Scientist: The target is a bacterial DUF2288 domain-containing protein, or possibly one domain of it. What is the site like?

Colleague: It combines hydrophobic side chains from helices and strands with loops carrying charged and polar residues. All the structures and outcomes here come from computation, not from experiment.

Scientist: The target sequence is: MPDLRAELIANLDESEWEWLIPHVKRDAVILVTPKLNLLDVGIAIAGDKISEVQQWIDQQLLAKPSTVQLGEWNANPNKRFSTLIIQPYVLIQEIPTTSE

The starting nanobody, numbered sequentially rather than by an antibody scheme, is: EVQLVESGGGVVQPGRSLRLSCAASGFLMIFSIMHWVRQAPGKGLEWIGNIVGWSNINYNPSLKSLVTISRDDSTNTLYLQMNSLRAEDTAIYYCARSDPLNYDSYGDIDSFQYWGKGTLVTVSS

This is the structural model for those sequences.
């Protein structure tokens, strides 16, 4: 029996915004708040943990990116995100900013 | 436990419309790939279409003008709207869920992980 956590760790990556644009166009991007662990979110979604996932949606900790956010990221296509693929979605998380 | 329950089937006259529902429990449809499939008497399974991601809907090209798929995330329910029904649309209609870790968004019925029991639609005068 495959270990879900181990499988999802192999799908963790880091990407620039420019790579993510095609996934936005197919309406398949989930933005995950920096307050949550991206891998834990992926495990909960893939494991059908309804209560946890619904609470995160209700609290706007998981959401579709807003048009304002997309505008900001399109102006900075080198912005980097942590990524995790959970079909049909790509989960993305802003990497916490250190002083630029 | 994942469960899918179709409803809305019955006997309808040709030319009429019908909306089928698929209520889900045990998972959230918004994070799944959900499909409609039908099986006419004595025939094989025919993929109708799916909904993928937030709002990406795909149809079997031969049925695209006849059906509309939608999803209501507040009730965790998938819908199939069928218009201008014909006798050849008589079938058992199923909803199905793909495995979220194994992607197939188009037509490979053998890969679908979970199925409802189906709802019968009979188009008859």
């Amino acid at each position: 029996m495959p270990d879900l956590r181990a499988e999802l760790i192999a799908n963790l990556d880091e990407s620039e915004w420019e790579w993510l644009i095609p996934h936005v166009k197919r309406d398949a991007v989930i933005l995950v708040t920096p307050k949550l662990n991206l891998l834990d979110v992926g495990i909960a979604i893939a494991g059908d943990k309804i209560s946890e996932v619904q609470q995160w949606i209700d609290q706007q900790l998981l959401a579709k990116p807003s048009t304002v956010q997309l505008g900001e990221w399109n102006a900075n296509p080198n912005k980097r995100f942590s990524t995790l693929i959970i079909q049909p979605y790509v989960l993305i998380q802003e990497i916490p900013t250190t002083s630029e | 436990e994942v469960q899918l329950v179709e409803s809305g089937g019955g006997v309808v006259q040709p030319g009429r419309s019908l909306r089928l529902s698929c209520a889900a429990s045990g998972f959230l449809m918004i994070f799944s790939i959900m499909h409609w499939v039908r099986q006419a008497p004595g025939k094989g399974l025919e993929w109708i279409g799916n909904i993928v991601g937030w709002s990406n809907i795909n149809y079997n090209p031969s049925l695209k003008s006849l059906v509309t798929i939608s999803r209501d995330d507040s009730t965790n329910t998938l819908y199939l709207q069928m218009n201008s029904l014909r006798a050849e649309d008589t079938a058992i209609y199923y909803c199905a869920r793909s495995d979220p870790l194994n992607y197939d968004s188009y037509g490979d019925i053998d890969s679908f992980q979970y199925w409802g029991k189906g709802t019968l639609v009979t188009v008859s005068s």

What does S32R do in CDR1?

Colleague: It gives a large predicted gain. Serine only grazes target P88, whereas arginine forms a salt bridge with target D48 and hydrogen bonds to the backbone of I45 and A46. Its long, positive side chain suits both a carboxylate and backbone carbonyls. This design becomes the incumbent.

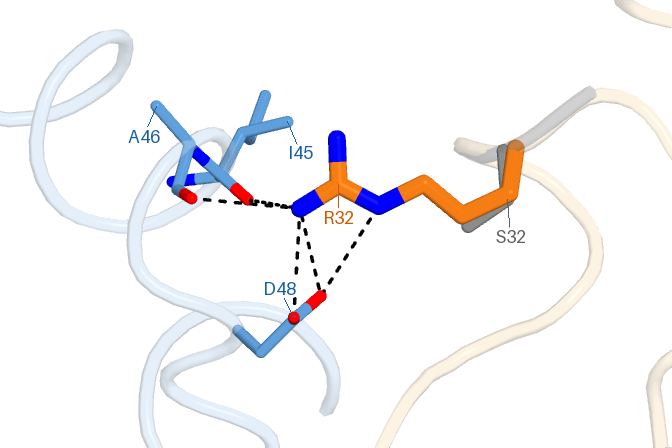
S32R with target I45, A46 and D48, showing the old side chain in gray, the new in orange and target residues in blue. Only one of the repeated predictions is pictured each time, with dashes for its possible hydrogen bonds; the discussion ignores those that don't recur across predictions.

Scientist: And S98T, in CDR3?

Colleague: The predicted effect is neutral, so serine stays. Neither side chain keeps contact with the target, although binder L28 picks up packing against target Q54.

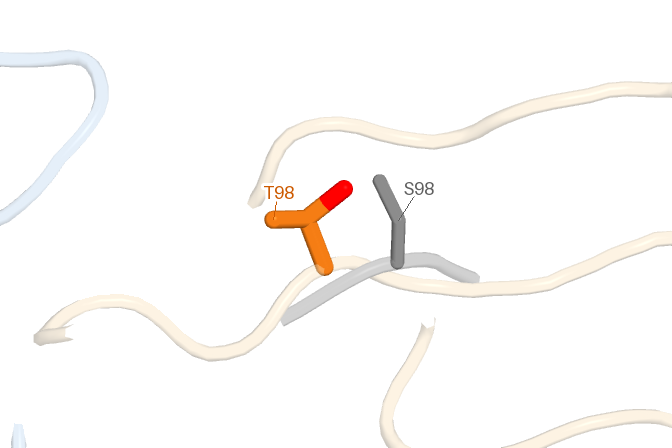
S98T, with no target residue near enough to draw.

Scientist: What about N56R, in CDR2?

Colleague: The calculation has no preference, and the incumbent stands. Asparagine hydrogen bonds to the backbone of target R26, while arginine merely brushes R26 and D27, so that bond seems dispensable.

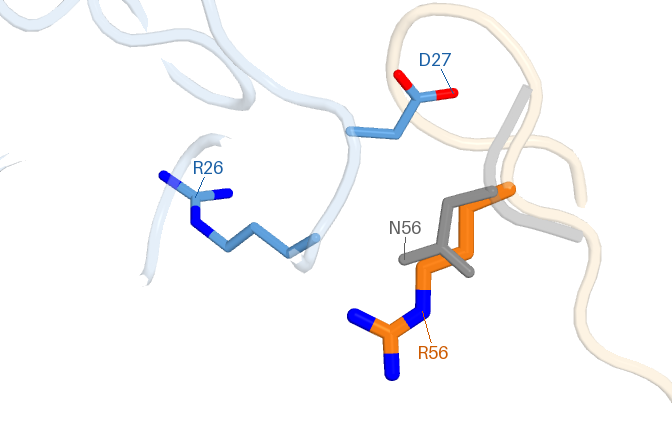
N56R with target R26 and D27.

Scientist: How does F31W fare in CDR1?

Colleague: There is no predicted gain or loss, so it is not adopted. Both rings lie against target I30, I45, V53, I57 and Y89. Binder L101 gains target L8, but binder L28 loses some packing, and binder G53 and W54 each lose a backbone hydrogen bond.

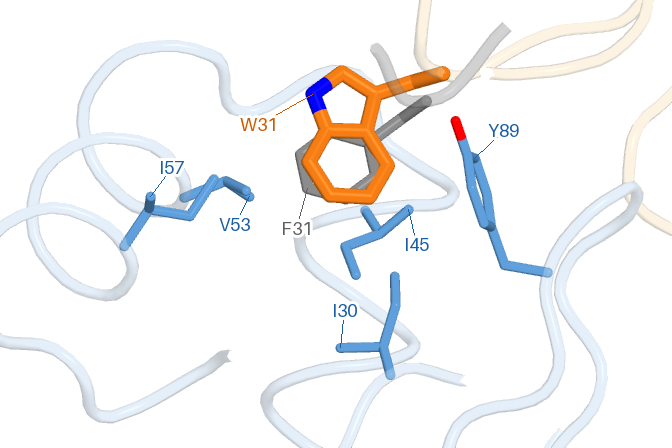
F31W with target I30, I45, V53, I57 and Y89.

Scientist: What happens with R32N?

Colleague: It is strongly disfavored by the calculation. Asparagine only skims target D48 and P88, losing the salt bridge and both backbone bonds. Polarity without length or charge appears insufficient, and arginine stays.

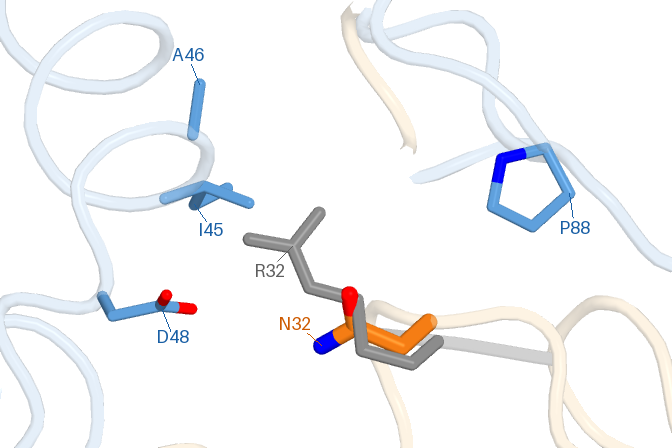
R32N with target I45, A46, D48 and P88.

Scientist: And R97N, in CDR3?

Colleague: The modelled interface deteriorates sharply, so R97 is retained. It supplies another salt bridge to target D48, while asparagine makes no lasting contact. Binder F27 also loses target D48, binder R32 its bond to A46, and binder I33 its packing on P88, suggesting that R97 helps seat CDR1.

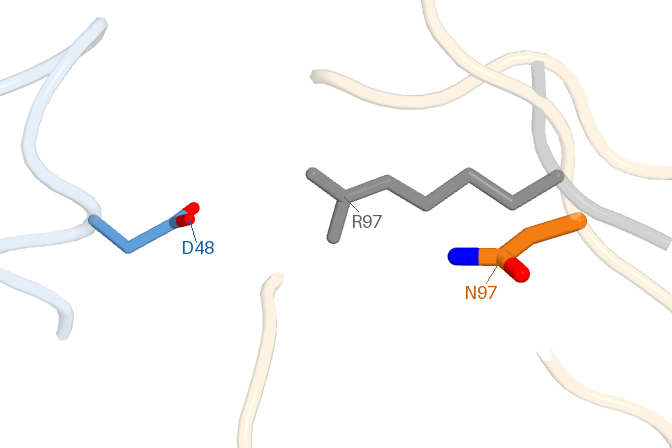
R97N with target D48.

Scientist: What does P100Y do in the same loop?

Colleague: The prediction is essentially unchanged, and proline stays. Either residue only grazes target Q87. A new backbone hydrogen bond from binder L101 to Q87 brings no evident benefit.

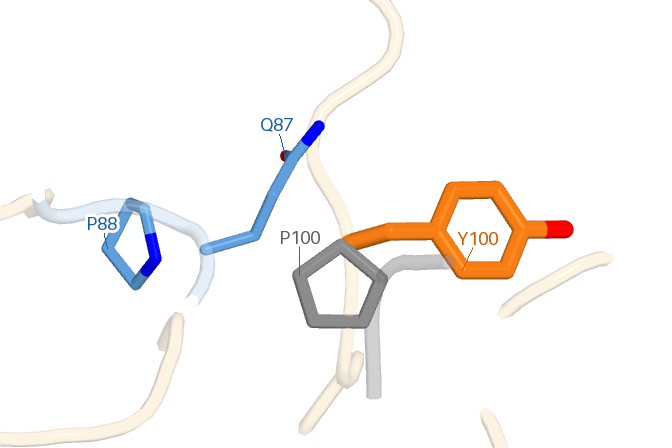
P100Y with target Q87 and P88.

Scientist: How about I30V, in the binder's CDR1?

Colleague: That is a predicted loss, so isoleucine remains. The backbone hydrogen bond to target Y89 survives, but binder W54 loses its packing on target A63. Isoleucine's extra carbon may support the neighboring loop, though its direct contacts do not explain the result.

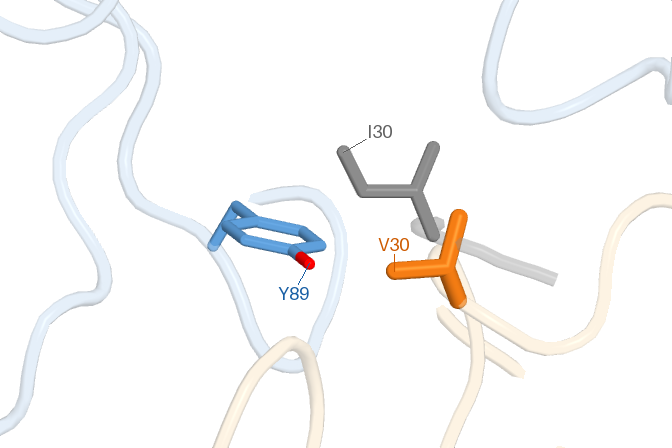
Binder I30V with target Y89.

Scientist: And W54P, in CDR2?

Colleague: The predicted effect is negative. Tryptophan rests against target D27, I30, A63, K64 and Y89, hydrogen bonds to the V29 backbone, and uses its own backbone to bond with D27 and Y89. Proline keeps only the packing on D27 and Y89, and binder G53 and S55 lose their hydrogen bonds too. Its small ring and missing backbone NH probably both matter. W54 stays.

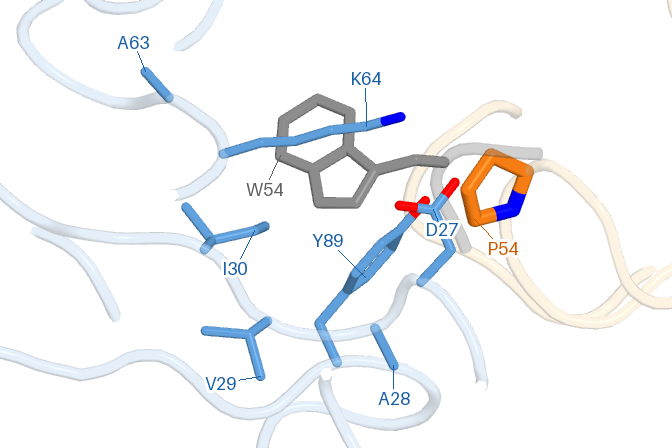
W54P with target D27, A28, V29, I30, A63, K64 and Y89.

Scientist: What comes of G26Y, in CDR1?

Colleague: It is neither favored nor disfavored, leaving the incumbent in place. Like glycine, tyrosine hardly reaches target D48 and I50, so the ring adds no real packing.

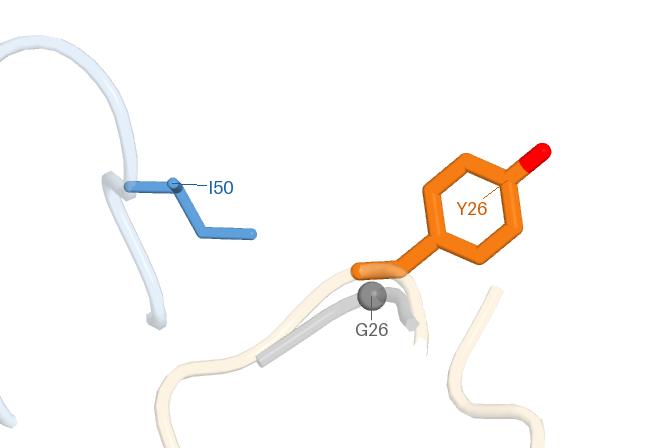
G26Y with target I50.

Scientist: What about R97S?

Colleague: It brings a large predicted loss and is dropped. The model cannot place this design reliably, so its contacts are unknown. Removing the salt bridge to target D48 is a plausible cause, as with asparagine.

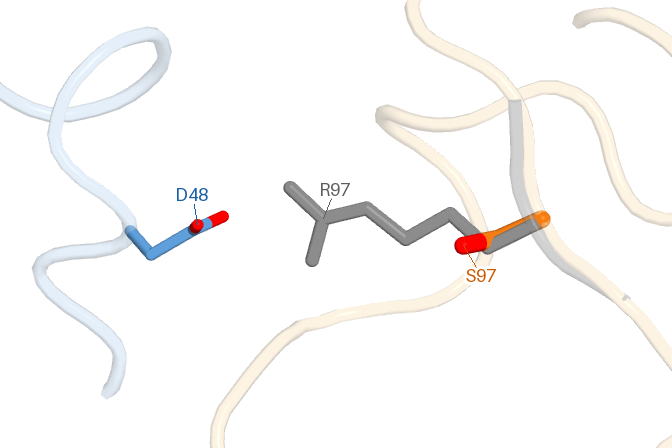
R97S laid onto the earlier design's pose, with target D48.

Scientist: And F31L?

Colleague: The modelled interface improves, making this the incumbent, with R32 carried along. Leucine keeps only target I45 and V53 of phenylalanine's partners, but binder L28, N56 and L101 gain packing on target Q54, R26 and A46, respectively. A smaller hydrophobic side chain may let the surrounding loops settle better than either aromatic does.

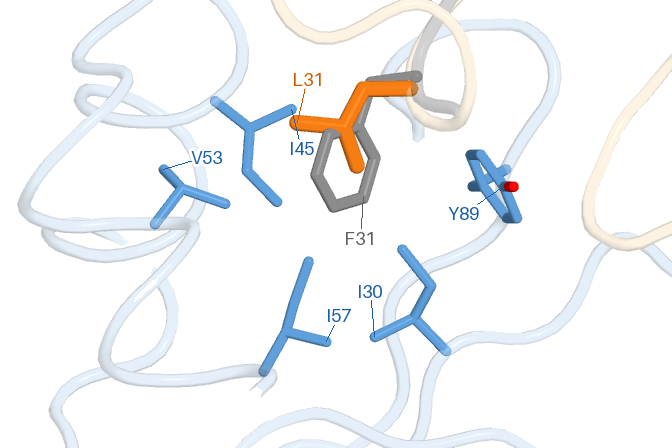
F31L with target I30, I45, V53, I57 and Y89.

Scientist: How does G53Y fare in CDR2?

Colleague: The calculation strongly disfavors it, so glycine is kept. Tyrosine trades a backbone hydrogen bond to target Y89 for packing on D27, A28, P88 and Y89. The binder shifts, its F27 leaves target D48, and its R32 loses both bonds to the target backbone. There seems to be no room for the ring in the original pose.

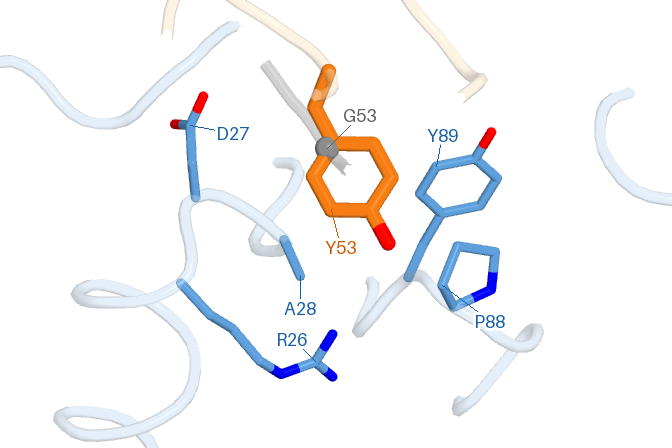
G53Y with target R26, D27, A28, P88 and Y89.

Scientist: What does I33T do in CDR1?

Colleague: The predicted effect is positive, and T33 joins the incumbent. Isoleucine sits against target P88, which threonine scarcely meets. Binder Y106 now packs there, while binder Y103 loses target N11. The smaller residue may make room for Y106, whose aromatic ring is a good partner for proline.

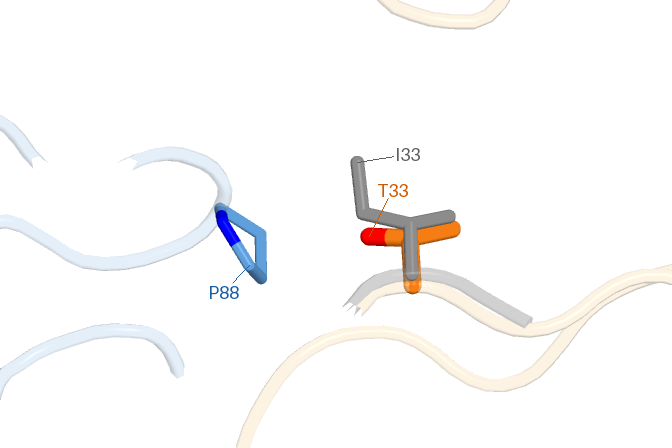
I33T with target P88.

Scientist: And R32T?

Colleague: The predicted loss is large, and the incumbent holds. Threonine only brushes target P88 and Y89, apparently too short to replace arginine's bonds to I45, A46 and D48. Binder L101 also loses target A46.

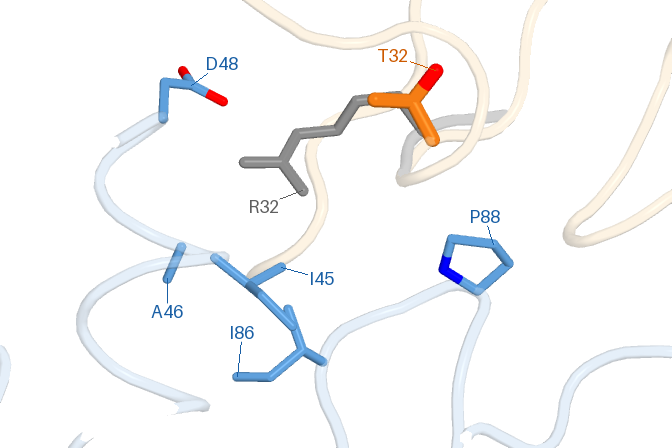
R32T with target I45, A46, D48, I86 and P88.

Scientist: What about R32S, which restores the starting residue?

Colleague: The modelled interface deteriorates greatly, so arginine remains. Serine exchanges the salt bridge and backbone bonds for a faint touch on target P88, and binder Y106 loses its packing there. The substitutions at 31 and 33 do not seem to make arginine expendable.

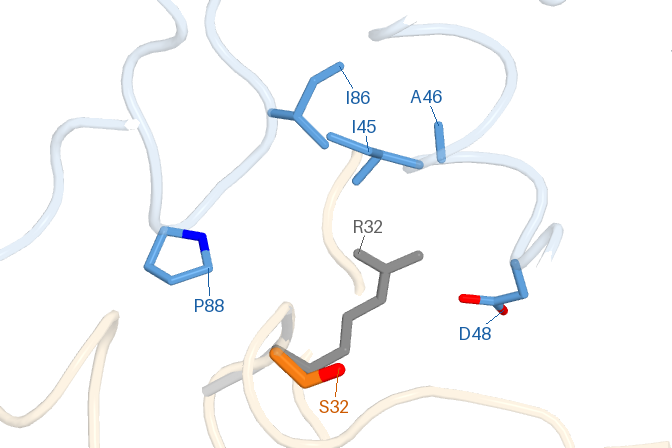
R32S with target I45, A46, D48, I86 and P88.

Scientist: What happens with S55K, in CDR2?

Colleague: Its predicted effect is strongly negative, and serine stays. Serine hydrogen bonds to target D27 through both backbone and side chain, whereas lysine finds no stable contact despite its complementary charge. Binder L28 also loses target V53 and Q54, and binder L31 loses I45. Close fit appears to matter more than charge here.

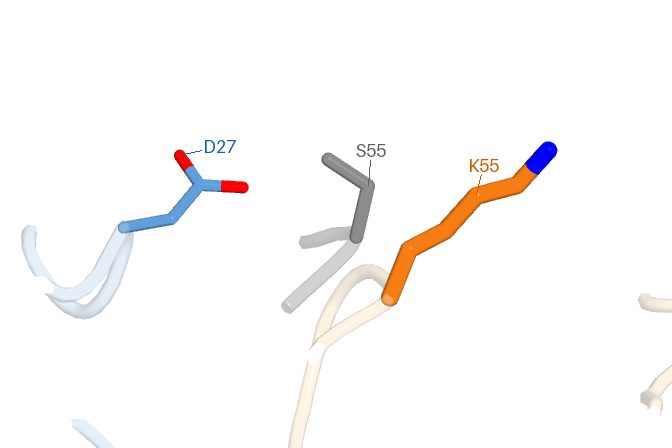
S55K with target D27.

Scientist: And L31V?

Colleague: The calculation rates it about level, so leucine is retained. Valine keeps target I45 and gives up V53, consistent with this position accepting a compact aliphatic side chain.

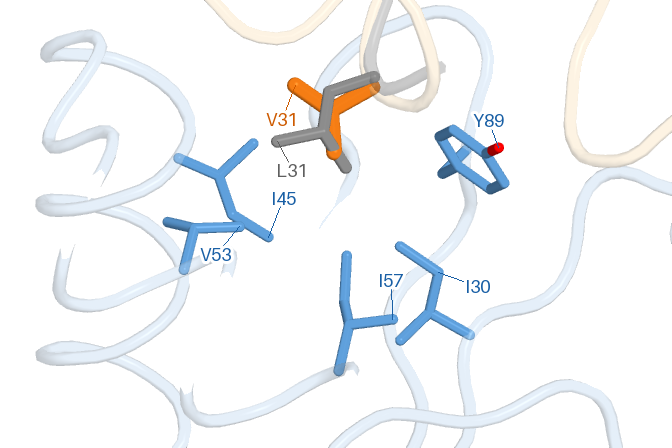
L31V with target I30, I45, V53, I57 and Y89.

Scientist: Which design comes out best overall?

Colleague: F31L+S32R+I33T, a large predicted gain over the start, with a confidently modelled interface. Its sequence is: EVQLVESGGGVVQPGRSLRLSCAASGFLMILRTMHWVRQAPGKGLEWIGNIVGWSNINYNPSLKSLVTISRDDSTNTLYLQMNSLRAEDTAIYYCARSDPLNYDSYGDIDSFQYWGKGTLVTVSS

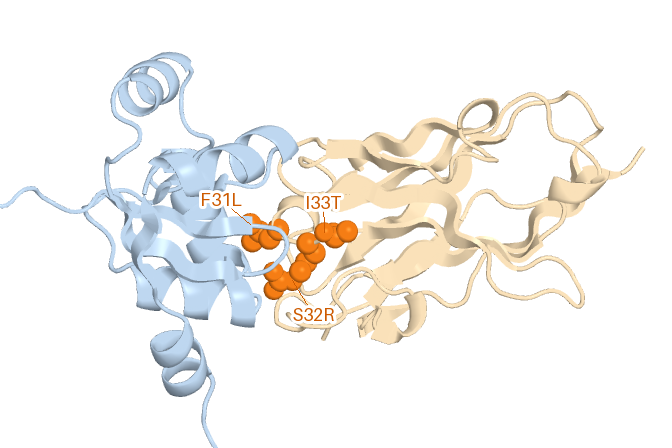
The final complex, with the target in pale blue, the binder in pale orange and the side chains of F31L+S32R+I33T as orange spheres.

Scientist: So what does this target want from a binder?

Colleague: The predictions favor arginines at binder positions 32 and 97, both pairing with target D48, with R32 also reaching the backbone of target I45 and A46. In CDR2 they favor glycine at 53, tryptophan at 54 and serine at 55, which together provide packing and hydrogen bonds around target D27 and Y89. In CDR1 they prefer isoleucine to valine at 30, a compact aliphatic residue at 31 against target I45, and threonine to isoleucine at 33 beside target P88.

They argue against short, neutral replacements for either arginine, a bulky ring at 53, proline at 54 and lysine at 55. The substitutions tried at binder positions 26, 56, 98 and 100 make little difference. Across this site, the predictions favor side chains that let their neighbors stay seated, even when they touch less of the target themselves.